How does a small helical protein grip a surface where acidic side chains lie among greasy and aromatic ones? Carboxylates need polar partners if they are to give up their water, while the hydrocarbon beside them favors close packing. This is the problem posed by our target, an ANTAR domain-containing protein from Streptomyces.

Target sequence: MTDDHVHAIQSLAHELARAGDAGAAARNALTSTVDLAKNGEPDTATDDLCHVIAWFRIELTTAQRAELSRLARALGVDDLVDEAGRPTPTWPHRDEPTPGLDTGSI

Starting binder, 80 residues: SPPLSPEERLRRARANLERYIERSKDKKKKIRVKAFVHRADQMVDMPADEIRRLLSELSDLDDRVIREFARAYLAWREAQ

Here is the predicted structure of the unmutated complex.
Amino acid sequence: MTDDHVHAIQSLAHELARAGDAGAAARNALTSTVDLAKNGEPDTATDDLCHVIAWFRIELTTAQRAELSRLARALGVDDLVDEAGRPTPTWPHRDEPTPGLDTGSI
Amino acid sequence: SPPLSPEERLRRARANLERYIERSKDKKKKIRVKAFVHRADQMVDMPADEIRRLLSELSDLDDRVIREFARAYLAWREAQ
Repeated sequence: MTDDHVHAIQSLAHELARAGDAGAAARNALTSTVDLAKNGEPDTATDDLCHVIAWFRIELTTAQRAELSRLARALGVDDLVDEAGRPTPTWPHRDEPTPGLDTGSI
Repeated sequence: SPPLSPEERLRRARANLERYIERSKDKKKKIRVKAFVHRADQMVDMPADEIRRLLSELSDLDDRVIREFARAYLAWREAQ
């Protein structure tokens, strides 16, 4: 259930925030990731978590990589992790028609 | 007409982005953009250099709405 995913995200983020080399900026980012999950957006939170890990170069254990991979697959963001469970965030470049901009209102 | 302040530019860019994402059928893109916006809004300690690097990674995006939001956000951050 979604609550199980929220708990898993919270547990993983907690482990990463308590690591001895986590700085204040990384801990703040992880706290905000958890808040996003608790607000009913665990898929968005998992995406955010992958970027936070990559951005702050947070080291993951094998168990943590496996858990991140499990979450990413379950929540539809498995393109953000490689086969080893390391975050490899990329921005989407798929050609999809861009919705019209409201350019005539100004 | 008067030039937009950084706040007004960001407000308009955010509204356009929210409209764009609401209409998109690409679920992964929706998730990615929402996460980016959340991260940008909540990571006040992120240095401007790191935001510029993120925008450099976005420079190849085909979505001018996403690109304008990122540019408006950076302009707003640099005005703070």

All the structures and effects described here are computed, not measured. The binder's second helix supplies most of the starting contacts. Each variant is made from the best design so far, called the reference, and compared with it.

Up, down or flat: how does Q42L+D45G+R53I affect predicted binding?

Result: Down. In the reference, binder Q42 rests against the target's S32, while D45 and R53 only graze the target's A25 and W55. The variant has no reliable docked position. Three polar side chains go at once, so no single swap can take the blame.

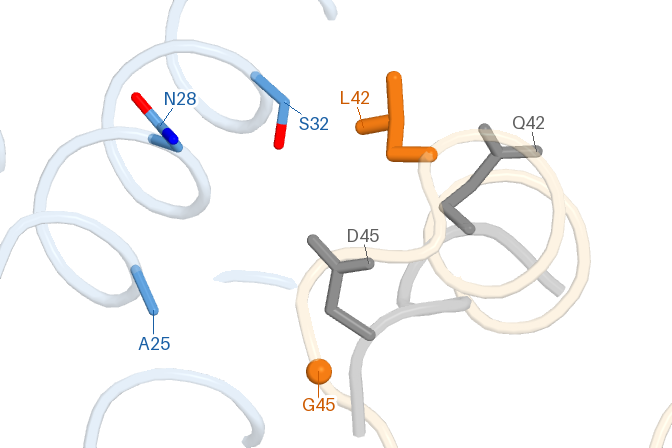
Q42L and D45G near target A25, N28 and S32, with old side chains in gray, new ones in orange and target residues in blue. Throughout, dashed lines are the polar contacts of just the one model drawn; the discussion ignores those that don't recur across predictions.

If we swap in A35Y, is the binder expected to hold on any differently?

Result: Yes, it loses hold in the prediction. Binder A35, on the second helix, sits against target D47 and D48. With tyrosine no dependable complex emerges, which suggests that a ring overfills the space a methyl group fits.

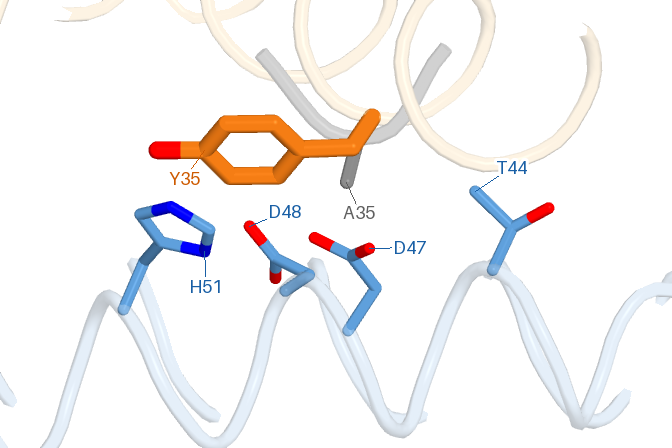
A35Y beside target T44, D47, D48 and H51.

Compare R32Y with the reference: which is predicted to bind more tightly?

Result: The reference. Its R32 forms salt bridges with target D47 and D79, lies against L80, W91 and P92, and hydrogen-bonds to the T90 backbone. Tyrosine can pack but offers no positive charge, a likely reason the variant's placement becomes uncertain.

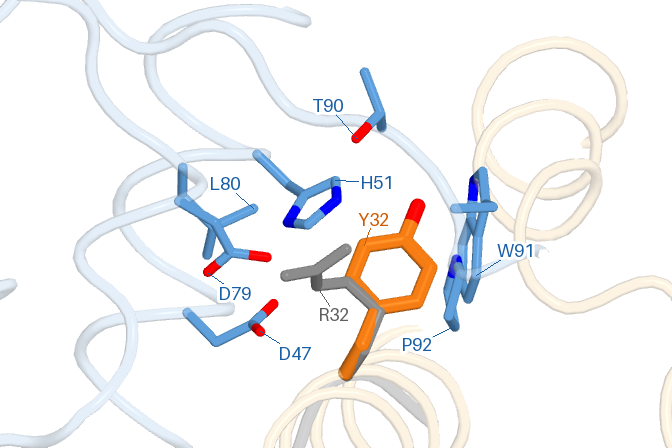
R32Y overlaid on the earlier pose, with target D47, D79, L80 and W91.

What does A72L do to the computed affinity?

Result: Lowers it. Binder A72, in the fourth helix, has no lasting contact with the target, yet the variant fails to dock convincingly. The contacts cannot explain this; leucine may disturb the binder's own packing.

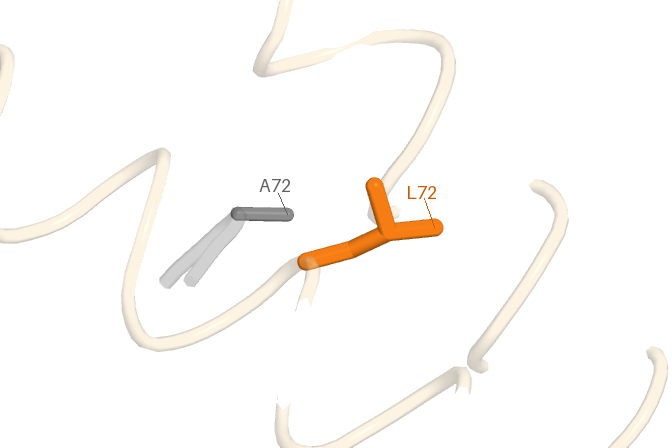
A72L, with no target residue near enough to draw.

Does I31V send predicted binding up, down or nowhere?

Result: Down. Binder I31 nestles against target D43, D47 and V77. Valine is just one carbon smaller, but the binding arrangement becomes unclear, so the full reach of isoleucine seems to matter.

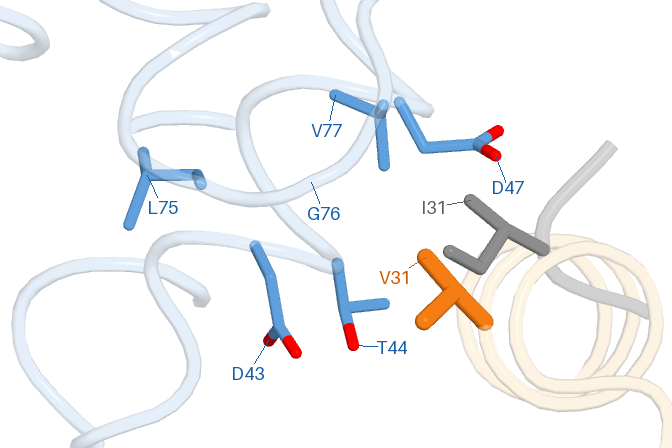
I31V among target D43, D47 and V77.

With L58V, does the modelled grip change?

Result: Yes, it loosens. Binder L58, in a loop after the third helix, leans on target W91. The valine variant finds no trustworthy pose, perhaps because a short, branched side chain serves this loop poorly.

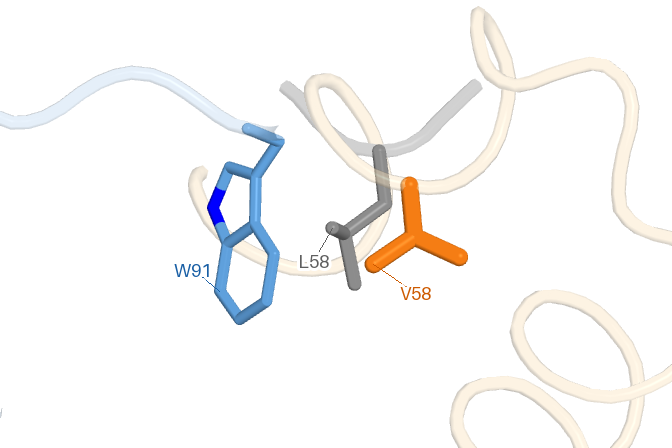
L58V overlaid on the earlier pose, beside target W91.

Which should bind more tightly in the prediction, I31V+A35F+F36Q or the reference?

Result: The reference, by a wide margin. The swaps shorten I31, put a ring where A35 meets target D47 and D48, and remove the F36 ring that touches target W91. No credible docking remains. I31V hurts alone, but the extra loss cannot be divided among the three.

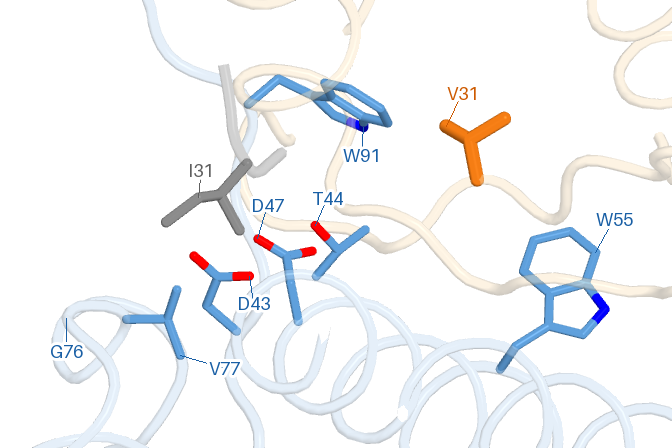
I31V from the triple variant, overlaid on the earlier pose near target D43, D47 and V77.

What happens to predicted affinity with I31T?

Result: It falls sharply, and the complex is poorly defined. Threonine is about the size of valine, with a hydroxyl in place of one methyl. Its larger penalty suggests that the patch by target V77 favors hydrocarbon as well as length, despite the neighboring aspartates.

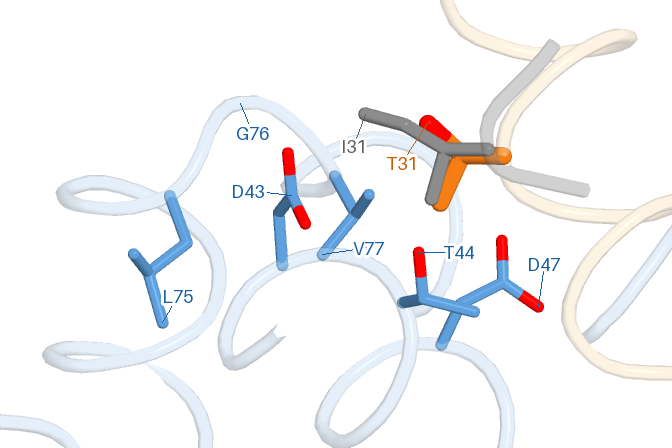
I31T overlaid on the earlier pose, with target D43, D47 and V77.

Up, down or flat for the computed binding of K29E+I31A+E50Q?

Result: Far down, with no settled pose. In the reference, binder K29 only brushes target P92 and R94, and E50 brushes W55. Cutting I31 back to alanine fits the earlier losses there, though the two charge changes may also contribute.

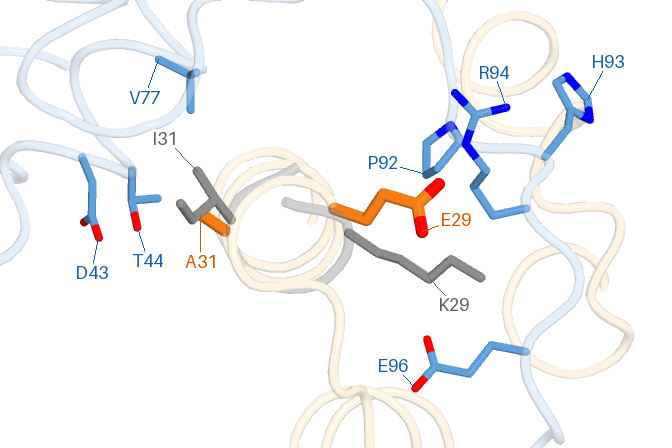
I31A and K29E overlaid on the earlier pose, near target D43, V77, P92 and R94.

If we swap in A35T, does the predicted hold differ?

Result: Yes, it weakens. Binder T35 still meets target D47 and D48, adds hydrogen bonds to D47 and the T44 backbone, and reaches W91. The binder shifts, and its K28 gains a salt bridge with target D79. More contacts need not make a better design: the branched side chain may cost more in fit than it returns.

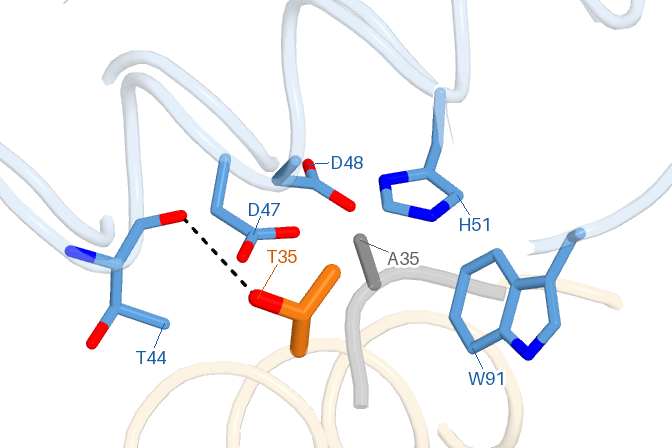
A35T with target T44, D47, D48 and W91.

Set R39Q against the reference: which has the tighter modelled binding?

Result: The reference. Binder R39 pairs with target D48 and lies against H51. Glutamine is shorter and neutral, and the loss of that salt bridge plausibly explains why the variant has no clear position on the target.

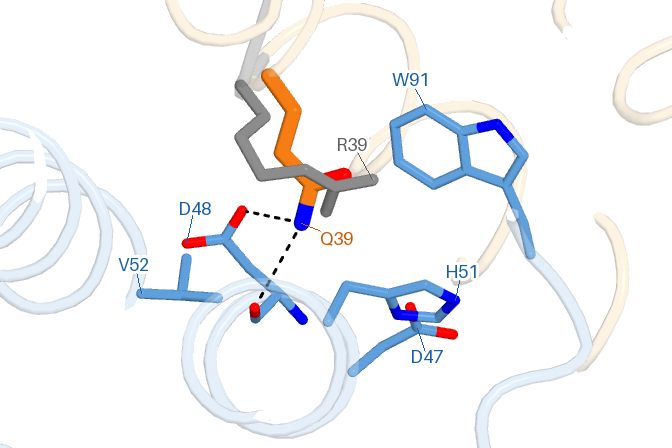
R39Q near target D48, H51 and W91.

What does L58R do to the predicted affinity?

Result: Raises it, and this variant becomes the reference. Where leucine rested on target W91, arginine only skims T90 and W91. The pose shifts: binder R32 and L61 leave W91, while binder R39 gains packing on target A29 and hydrogen bonds to its backbone and to S32. Since valine at 58 lost ground, simply removing leucine is not enough. The long, charged side chain may favor a better seating on this acidic target.

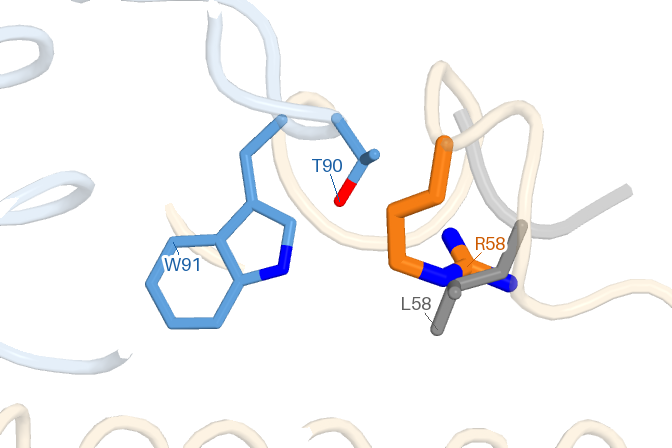
L58R beside target T90 and W91, with the old binder overlaid on the new pose.

With R58 in place, does A35T move predicted binding up, down or not at all?

Result: Down, steeply. Binder A35 still lies against target D47 and D48 in the new reference, and this time threonine yields no believable complex. The shifted pose appears even less tolerant of added bulk here.

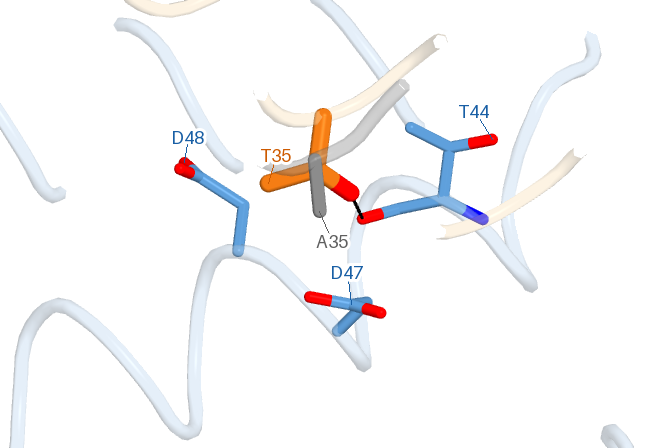
A35T next to target T44, D47 and D48.

Is A35W+F36V+R53H expected to hold the target any differently?

Result: Yes, less well in the prediction. The binder adopts a different pose. W35 leaves target D47 and D48 and just reaches L101, V36 meets L101 and I106 where F36 met W91, and H53 loses arginine's faint contacts with P92, H93 and D95. Crowding at 35 would fit the earlier variants, but it is not isolated here.

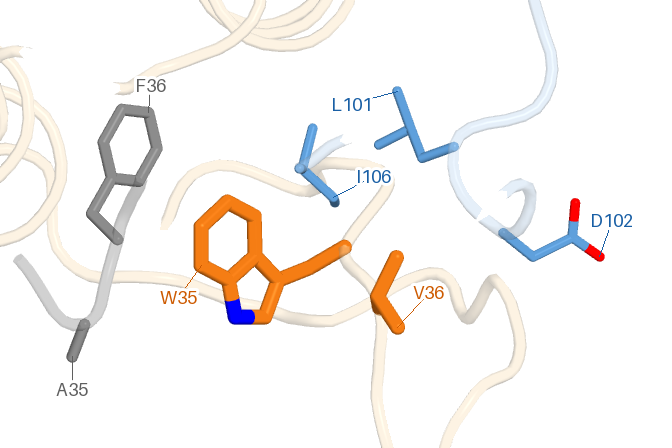
A35W and F36V near target L101, D102 and I106, with the old binder overlaid on the new pose.

Compare E50R with the reference: which is computed to bind more tightly?

Result: Neither; they look equivalent, so the reference stays. Binder E50, in the third helix, is at the fringe of target W55 and R94. Arginine packs against both and hydrogen-bonds to the backbone of H93, R94 and E96. Bonds to an exposed loop may do little more than replace bonds to water.

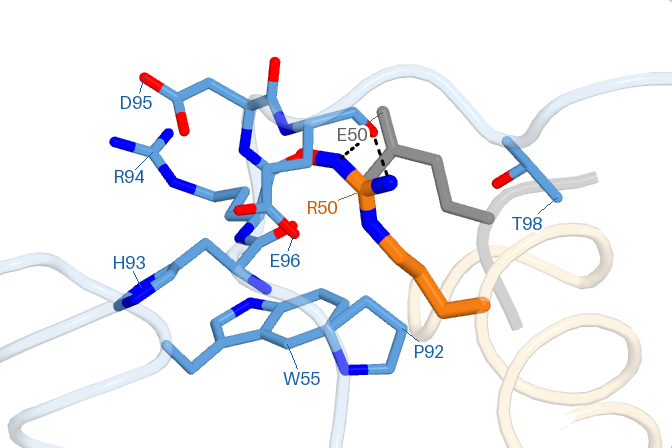
E50R with target W55, H93, R94 and E96.

How does L54F+S56Q+E57S change the predicted affinity?

Result: It rises, and all three third-helix swaps carry forward. The pose shifts, with binder F54 keeping leucine's contacts to target W55 and W91 but not P92. Q56 reaches target L101, where serine had no regular partner, and S57 touches P92 as glutamate did. Aromatic packing, longer reach and one fewer negative charge could each help; their shares are unknown.

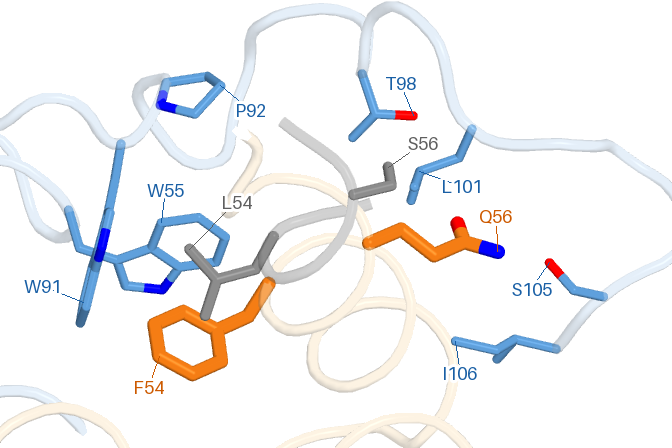
L54F and S56Q among target W55, W91, P92 and L101.

Up, down or flat: what does Y73M do to modelled binding?

Result: Up, by a large step, and the swap is kept. Neither tyrosine nor methionine at this position in the binder's fourth helix makes lasting contact with the target, so the contacts leave the gain unexplained. Flexible methionine may let the binder's helices settle together better.

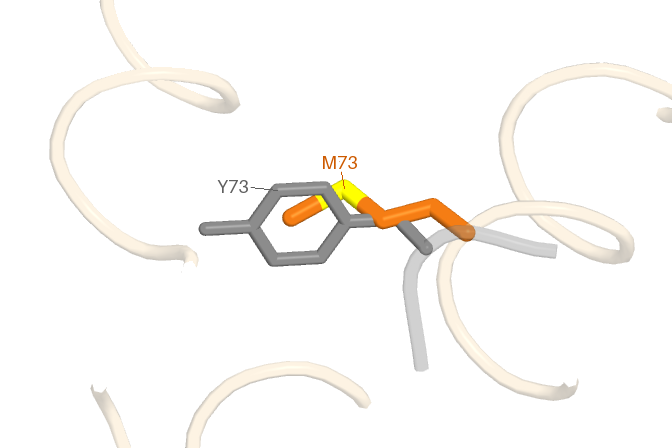
Y73M, with no target residue within drawing distance.

The best design overall carries L54F+S56Q+E57S+L58R+Y73M. Its interface is predicted with confidence, and its computed binding is far better than that of the start.

Final binder: SPPLSPEERLRRARANLERYIERSKDKKKKIRVKAFVHRADQMVDMPADEIRRFLQSRSDLDDRVIREFARAMLAWREAQ

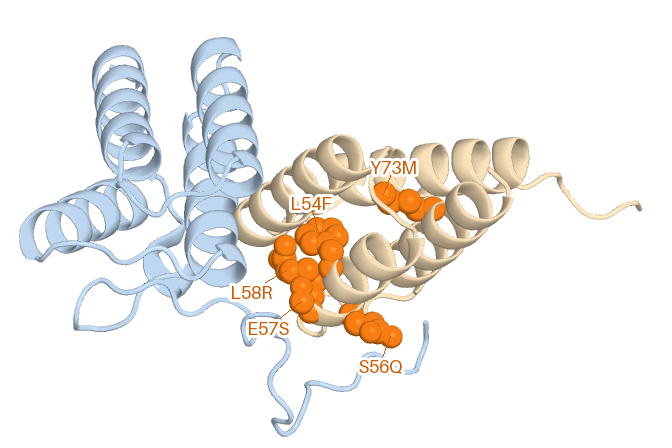
The whole final complex, with the target in pale blue, the binder in pale orange and side chains that differ from the start as orange spheres.

What, then, does this target want? The predictions favor a helix that meets its acidic residues with positive charges: binder K28 with target D78 and D79, R32 with D47 and D79, K34 with E41, and R39 with D48. Of these, R32 and R39 are tested singly, and each fares better than a neutral replacement. Between the charges, the predictions favor a full-sized hydrophobic isoleucine at binder position 31, against target V77, and a small alanine at 35, against D47 and D48. Binder H38, R39 and Q42 gather around target S32.

Beyond that helix, the favored design sets binder F54 and S57 on target W55, hydrogen-bonds R58 to target H51, and rests Q56 and R71 on target I106. Away from the interface, it keeps alanine at 72 and takes methionine at 73.

The predictions argue against shrinking I31 or making it polar, enlarging A35, removing the charge of R32 or R39, and placing valine at 58 or leucine at 72. They also give no reason to prize extra hydrogen bonds for their own sake.